The target is Trafficking protein particle complex subunit 2-like, from Sternorrhyncha.

Target sequence: MANRYYFVMVGREDNPLYQRGFSCKEANDNENKYYYEFIAHASLDLLDEQVWQTDHMYLKTIDKFNDMMVSAFVTPTGVKFLMVHDSKNEEGIKKFFTSVYELFIKYSLNPFYKINTPINSTYFDSKVNFLGRKFLTGN

Starting nanobody, numbered sequentially like the target: QVQLVESGGGLVQSGDSLRLSCTASGRTDDLGYYGWYRQAPGKRRELVADIFGEDGTRYADSVKGRFTISRDNTKDTVYLQMNSLKPEDTAVYYCNAADLTTLRNYWGKGTQVTVSS

This is the structural model for those sequences.
């Protein structure tokens, strides 16, 4: 009934920028975290191949592993958004990615933020959590 | 559909300046993002500079202080002013635009910039 969602933002050199789980279940458990991160990382080669085949930023499901799917969104700057999930909620994931991208644009204009580095902002994290509740786990 | 056409590339000497132009045509009303990217032989395409609507501009560290991105919305045109050019700036320069309503991403065919020592 409750779906699992694990969100990852990856930089141009496949470096981690941000991660956060959303679930009525144990998405942020250490064992599950490493499992989801492995799935997300393993999908990056497939993502790189698919980006050249479309002008769409939202790529839908790009990979599947066991009962999990990986949905993807790639920004013009090459920052990659990945969602490891077991849901049928593609529209919610698309809206979540779009809203996080708008938030990321504004965050990345901060002159103290160095491009392609981890996002260490409690404000950013708070807004992402709200968006996750709005589009992924809640009504 | 949106088409992007770059111009202004060429062969120059180290220390010279160039101004690249990128003109967008088609359904350009909702293009909220423009960027200049470059790709040298054997390397990945990298961001040079971009501009987000009214939110501001960004520059790669390697070009800060030398390059300036600007846009003229009346002509659907984005410019890259490149000053104090170096041989390491040699690349094909691509214009990129994004429509944030449709989530579509558009690329030009590129213009060659070659900087000799």
């Amino acid at each position: 009934m409750a779906n699992r969602y694990y969100f990852v933002m990856v930089g141009r050199e496949d470096n981690p920028l941000y991660q956060r789980g959303f679930s009525c279940k144990e998405a942020n458990d250490n064992e599950n975290k490493y499992y989801y991160e492995f799935i997300a990382h393993a999908s990056l080669d497939l993502l790189d191949e698919q980006v050249w085949q479309t002008d769409h930023m939202y790529l839908k499901t790009i990979d599947k592993f066991n009962d999990m799917m990986v949905s993807a969104f790639v920004t013009p700057t090459g920052v990659k958004f990945l969602m490891v999930h077991d849901s049928k909620n593609e529209e919610g994931i698309k809206k979540f990615f779009t809203s996080v991208y708008e938030l990321f644009i504004k965050y990345s204009l901060n002159p103290f933020y160095k491009i392609n580095t981890p996002i260490n902002s409690t404000y950013f994290d708070s807004k992402v959590n709200f968006l996750g509740r709005k589009f992924l786990t809640g009504n | 559909q949106v088409q992007l056409v770059e111009s202004g590339g060429g062969l120059v000497q180290s220390g010279d300046s160039l101004r690249l132009s990128c003109t967008a045509s088609g359904r350009t009303d909702d293009l909220g993002y423009y960027g200049w990217y470059r790709q040298a032989p054997g390397k990945r395409r990298e961001l040079v500079a971009d501009i987000f609507g009214e939110d501001g501009t960004r520059y790669a560290d390697s070009v800060k202080g030398r390059f300036t991105i600007s846009r003229d919305n009346t002509k659907d045109t984005v410019y890259l002013q490149m000053n104090s050019l170096k041989p390491e700036d040699t690349a094909v320069y691509y214009c990129n635009a994004a429509d944030l309503t449709t989530l579509r991403n558009y690329w030009g065919k590129g213009t060659q910039v070659t900087v000799s020592s």

All structures and outcomes here are computed, and no experiment supports them.

Round 1 applies G56H/Y59V/N96D to the starting nanobody, the initial reference, and underperforms it badly in silico. The original residues only graze target L109, I115 and P76, respectively, yet the variant has no reliable docking position. Added bulk or charge may be responsible, but such faint contacts do not settle the cause.

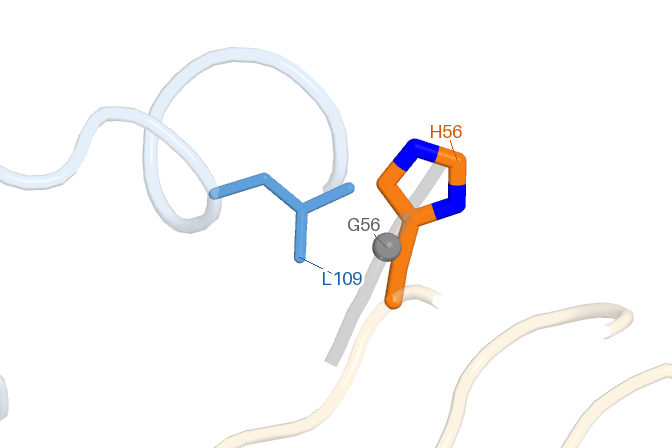
G56H is shown near target L109, with the old residue in gray, the new one in orange and the target in blue. Each close-up shows one of several predicted models, with close polar atoms joined by dashes; a bond that most other predictions lack is treated as absent in the text.

Round 2, D55E/R58T/Y106H, is predicted to be very harmful. In the reference, binder R58 hydrogen-bonds to target S108 and lies against target L109, while the other replaced residues hardly reach the target. Threonine has less reach than arginine, but the variant cannot be placed with confidence and no single substitution can be blamed.

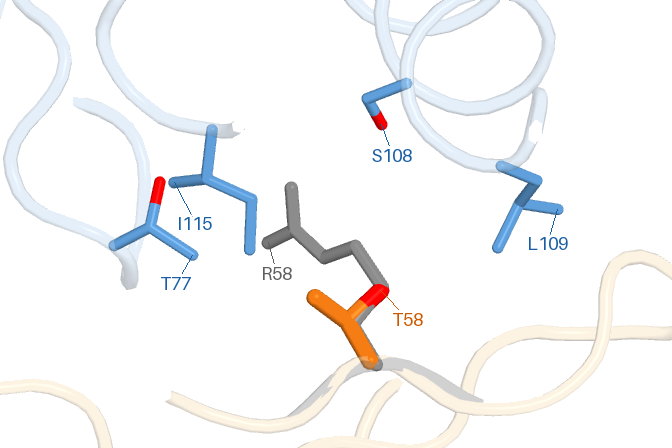
R58T is overlaid on the reference pose, with target T77, S108, L109 and I115.

In round 3, D99Y/L100A/N105T underperforms by a wide margin in silico. These CDR3 substitutions add a ring near target M57, trim the leucine resting on target Y101, and put a branched side chain where the binder backbone hydrogen-bonds to target D55. Together they may disturb the loop, and no dependable pose emerges.

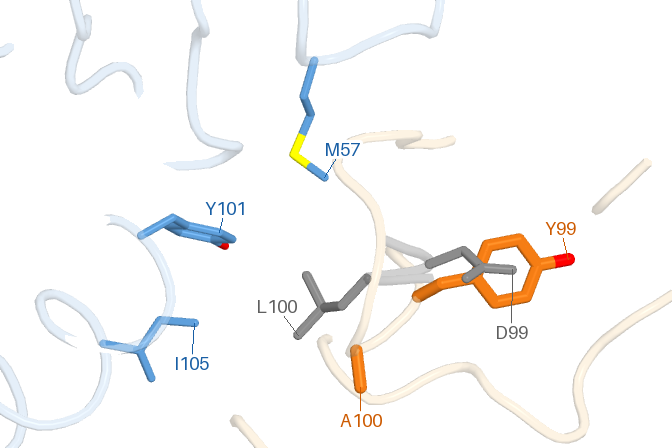
L100A and D99Y are overlaid on the reference pose near target M57, Y101 and I105.

Round 4 tests G56A/L103R/Y106D, which is predicted to be harmful and leaves the pose uncertain. Binder positions 56 and 106 are peripheral, but L103 makes a backbone hydrogen bond with target M57 and nestles among target M57, F73 and K94. Arginine plausibly suits this largely nonpolar site poorly, especially beside a lysine, though it is not tested alone.

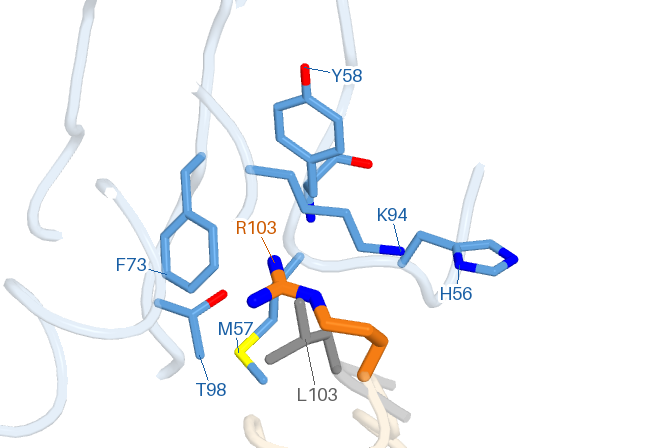
L103R is overlaid on the reference pose among target M57, F73, K94 and T98.

Round 5 makes the single substitution F52D and underperforms severely in silico. The CDR2 phenylalanine covers I105 on a target helix, and with aspartate the model finds no convincing complex. A small charged group is probably a poor partner for this hydrophobic surface.

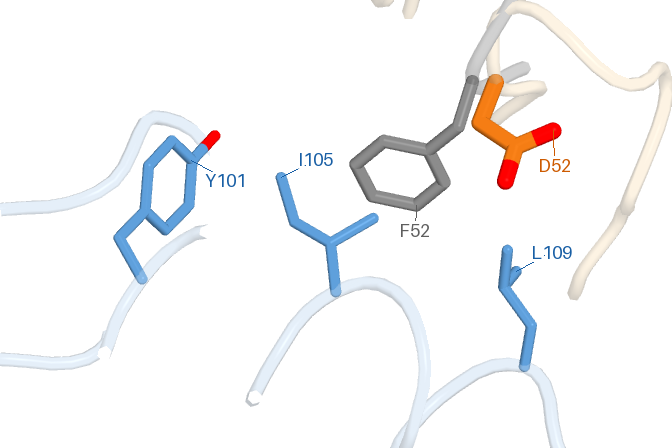
F52D is shown facing target Y101, I105 and L109.

Round 6, R104D, is predicted to do great harm. Binder R104 forms a salt bridge with target D55 and both hydrogen-bonds to and leans on target H56. Reversing the charge sets an acid beside an acid, and repulsion likely explains why the pose is no longer credible.

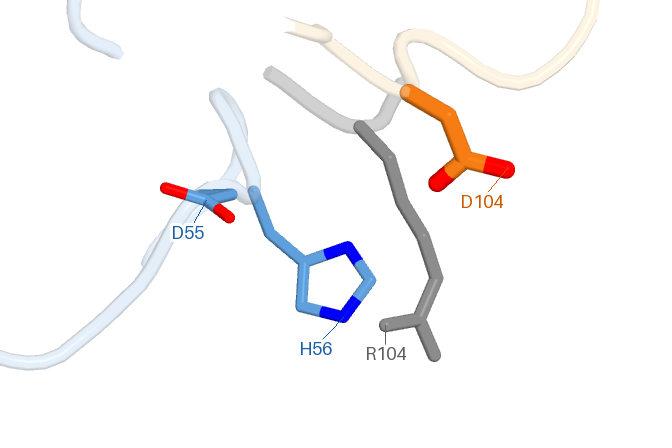
R104D is shown beside target D55 and H56.

F52W, in round 7, underperforms in silico. Tryptophan keeps an aromatic surface available to target I105, yet the complex cannot be modelled reliably. Its larger double ring may not fit the space that phenylalanine occupies.

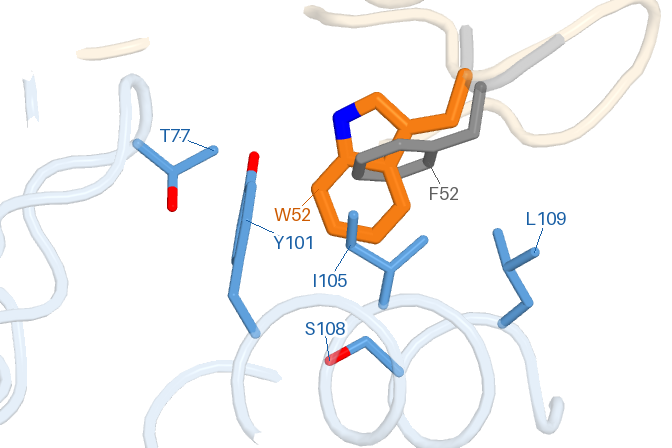
F52W is shown with target T77, Y101, I105, S108 and L109.

Round 8 combines F52L/L100Y/L103I and is predicted to be strongly harmful. The original side chains meet target I105, Y101 and the M57/F73 site, respectively. All stay largely hydrophobic, but the docking becomes uncertain, which suggests that shape matters at one or more of these positions.

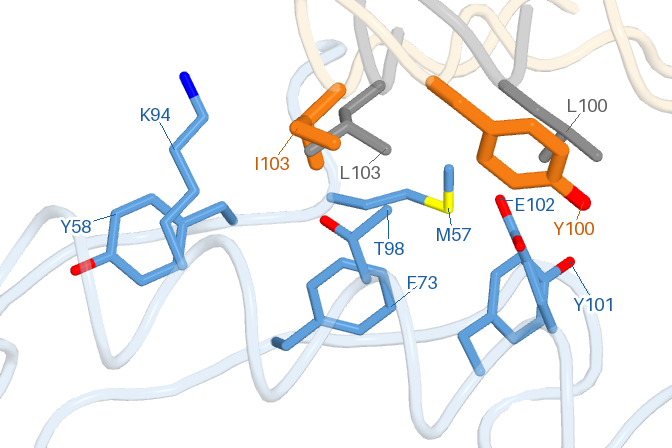
L103I and L100Y are shown near target M57, F73, Y101 and E102.

Round 9, F52Y/R104K/N105L, outperforms the starting design in silico and becomes the reference. Binder Y52 keeps the contact with target I105 and extends to target E102 and K106. Binder K104 preserves the salt bridge to target D55 and still lies against target H56, without arginine's hydrogen bond. Binder L105 retains the backbone bond to target D55 and adds target P76 to its contact with M57. In the framework, L47 gains contact with target T77, while Y37 loses its hydrogen bonds to the target backbone at P76 and T77. Broader nonpolar coverage may account for the gain, but the credit cannot be divided.

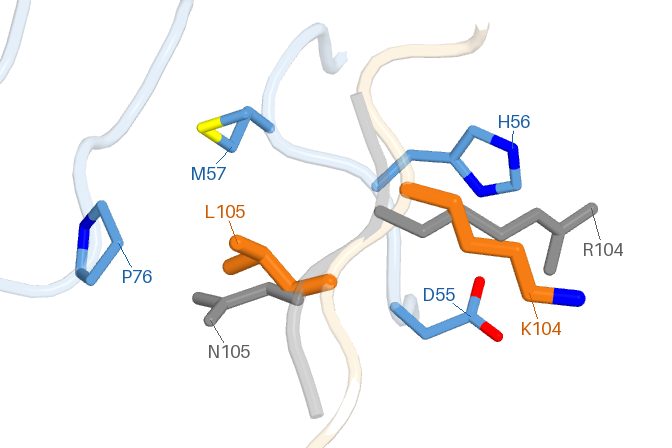
R104K and N105L are shown with target D55, H56, M57 and P76.

In round 10, Y33W is predicted to be helpful and is carried forward. In the reference, this CDR1 tyrosine only brushes target P76 and Y101, whereas tryptophan sits against target P76 and T77. Binder Y37 trades its close packing on that loop for a renewed hydrogen bond to the P76 backbone, and binder Y52 loses target E102. Fuller aromatic coverage of the proline is a likely source of the improvement.

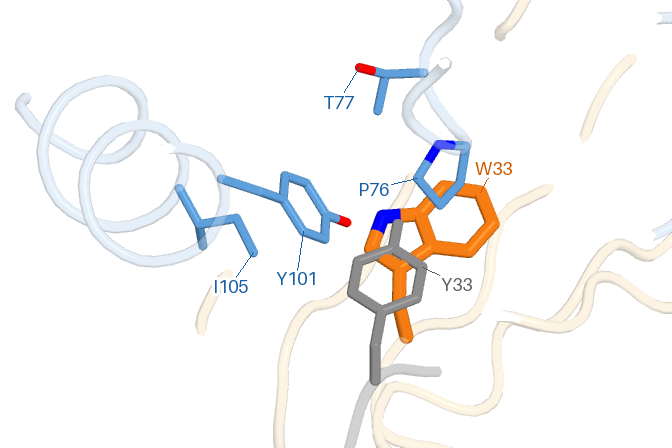
Y33W is shown with target P76, T77, Y101 and I105.

Round 11 introduces D29S/R58N/L105I, which is predicted to be harmless but no better, so the reference stays. Binder position 29 has no stable target contact either way. Binder N58 gives up the hydrogen bond to target S108 and only skims target L109, while binder I105 keeps the backbone bond and target M57 but loses target P76. Those lost contacts appear dispensable in this combination.

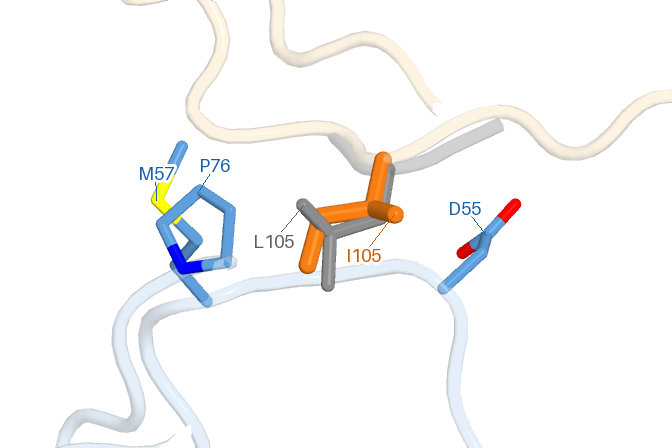
L105I is shown beside target D55, M57 and P76.

Round 12, T57N/N96F/A98G, underperforms heavily in silico and yields no trustworthy pose. Binder T57 scarcely meets target L109, while binder A98 rests on target P76 and binder N96 lies just beside it. Crowding the proline with phenylalanine, or loosening CDR3 with glycine, could be the cause.

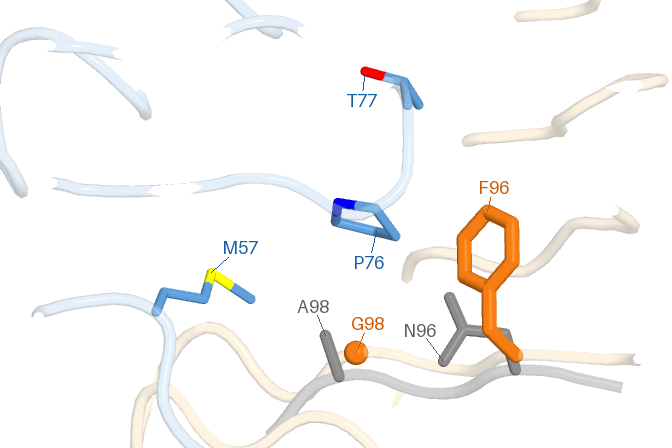
A98G and N96F are shown near target M57, P76 and T77.

For round 13, W33M/G56V/L105H is predicted to be very harmful. Binder M33 leaves target P76 and T77 for target I105, binder V56 settles against target L109, and binder H105 keeps leucine's contacts while also touching target D55. Binder Y37 and N96 close in on target P76, but Y37 loses its hydrogen bond there. Losing the ring at position 33 or placing polar histidine against methionine and proline may hurt, although the contacts do not explain so large a drop.

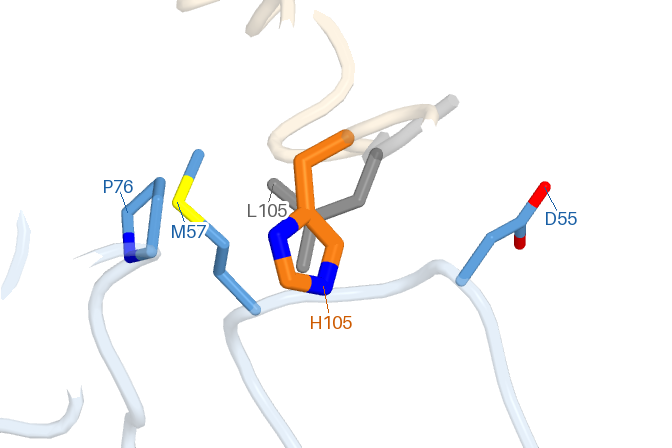
L105H is shown with target D55, M57 and P76.

L100Y/K104Y/L105G, in round 14, underperforms drastically in silico. It enlarges the side chain facing target Y101, removes the positive charge beside target D55, and strips away the leucine covering target M57 and P76. No reliable pose remains, perhaps partly because glycine makes the stretch that pairs with the target backbone too flexible.

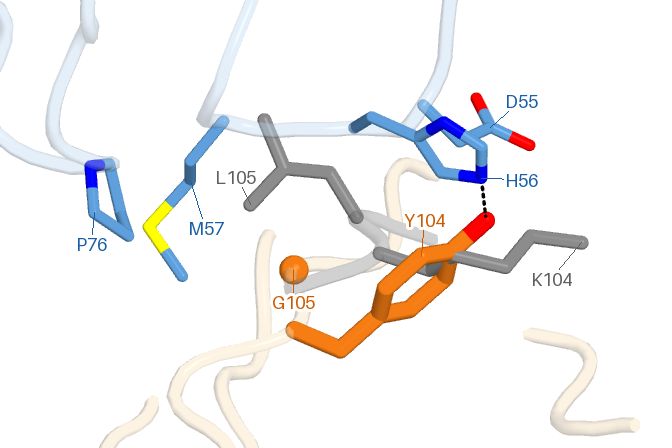
K104Y and L105G are shown beside target D55, H56, M57 and P76.

Round 15 tries Y52V/L100A/L103Q, which performs about level with the reference in silico and is not kept. Binder V52 contacts target L109 instead of I105, and binder A100 lets go of target Y101. Binder Q103 preserves the backbone bond and the contacts with target M57 and F73, leaves target K94 and hydrogen-bonds to target T98. Binder K104 loses its salt bridge, while binder L105 gains target D55 and binder Y37 and W107 reach target W52. The new contacts may offset the losses, and evidently neither a ring at 52 nor leucine at 100 or 103 is indispensable.

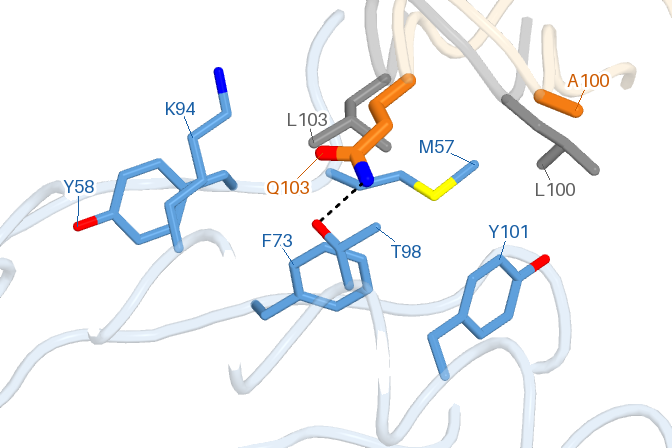
L103Q and L100A are shown with target M57, F73, T98 and Y101.

Round 16, W33F/G56D/R58Q, outperforms the reference in silico and replaces it. Binder F33 covers target P76 and T77 as tryptophan did. Binder D56 rests against target L109, which glycine hardly reached, and binder Q58 moves from target S108 and L109 to I115. Elsewhere, binder Y37 meets target W52, binder L47 meets target R12 and binder N96 hydrogen-bonds to the target P76 backbone, while binder K104 loses its salt bridge. A slightly reseated interface may explain the gain, which cannot be assigned to one substitution.

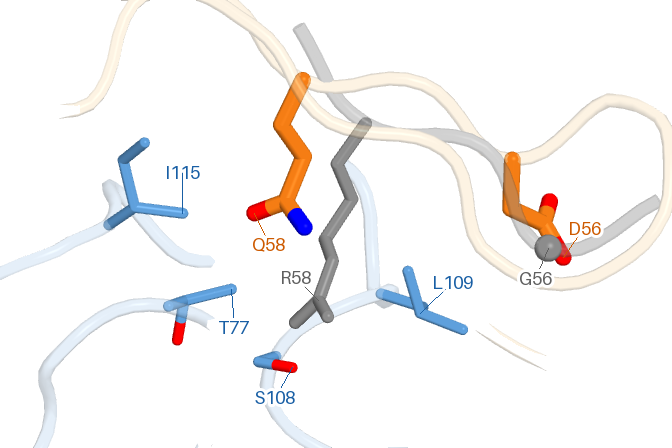
R58Q and G56D are shown with target T77, S108, L109 and I115.

The round 16 design is the best overall. It carries Y33F/F52Y/G56D/R58Q/R104K/N105L, has a confidently modelled interface and far outperforms the starting nanobody in silico.

Final sequence: QVQLVESGGGLVQSGDSLRLSCTASGRTDDLGFYGWYRQAPGKRRELVADIYGEDDTQYADSVKGRFTISRDNTKDTVYLQMNSLKPEDTAVYYCNAADLTTLKLYWGKGTQVTVSS

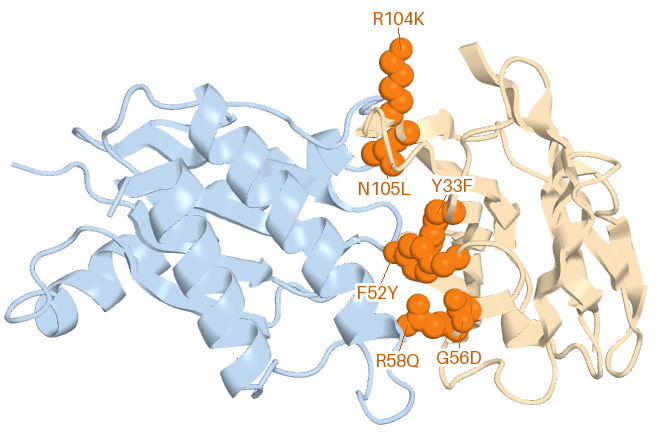
The final complex is shown with the target in pale blue, the binder in pale orange and the side chains that differ from the start as orange spheres.

For this target, the predictions favor a CDR3 that pairs its backbone with target D55 and M57 through binder positions 105 and 103. Leucine suits both, covering target M57, F73 and P76 between them, and isoleucine at 105 and glutamine at 103 are tolerated in the combinations tried. Binder position 104 is best left as lysine or arginine beside target H56, although its salt bridge need not persist.

Around target P76 and T77, they favor phenylalanine or tryptophan at binder position 33, with Y37, N96 and A98 retained and framework aromatics against target W52. The target helix bearing Y101, I105 and L109 is well served by binder L100 and a moderately sized, mostly nonpolar side chain at 52, tyrosine in the best design. At the edge, binder D56 and Q58 fit against target L109 and I115, and binder D61 forms a salt bridge with target K114.

The clearest things to avoid are aspartate at binder position 52 or 104 and tryptophan at 52, each predicted to be harmful alone. Arginine at 103, bulk at 96, tyrosine at 100 and glycine at 98 or 105 are also suspect, though they appear only alongside other substitutions.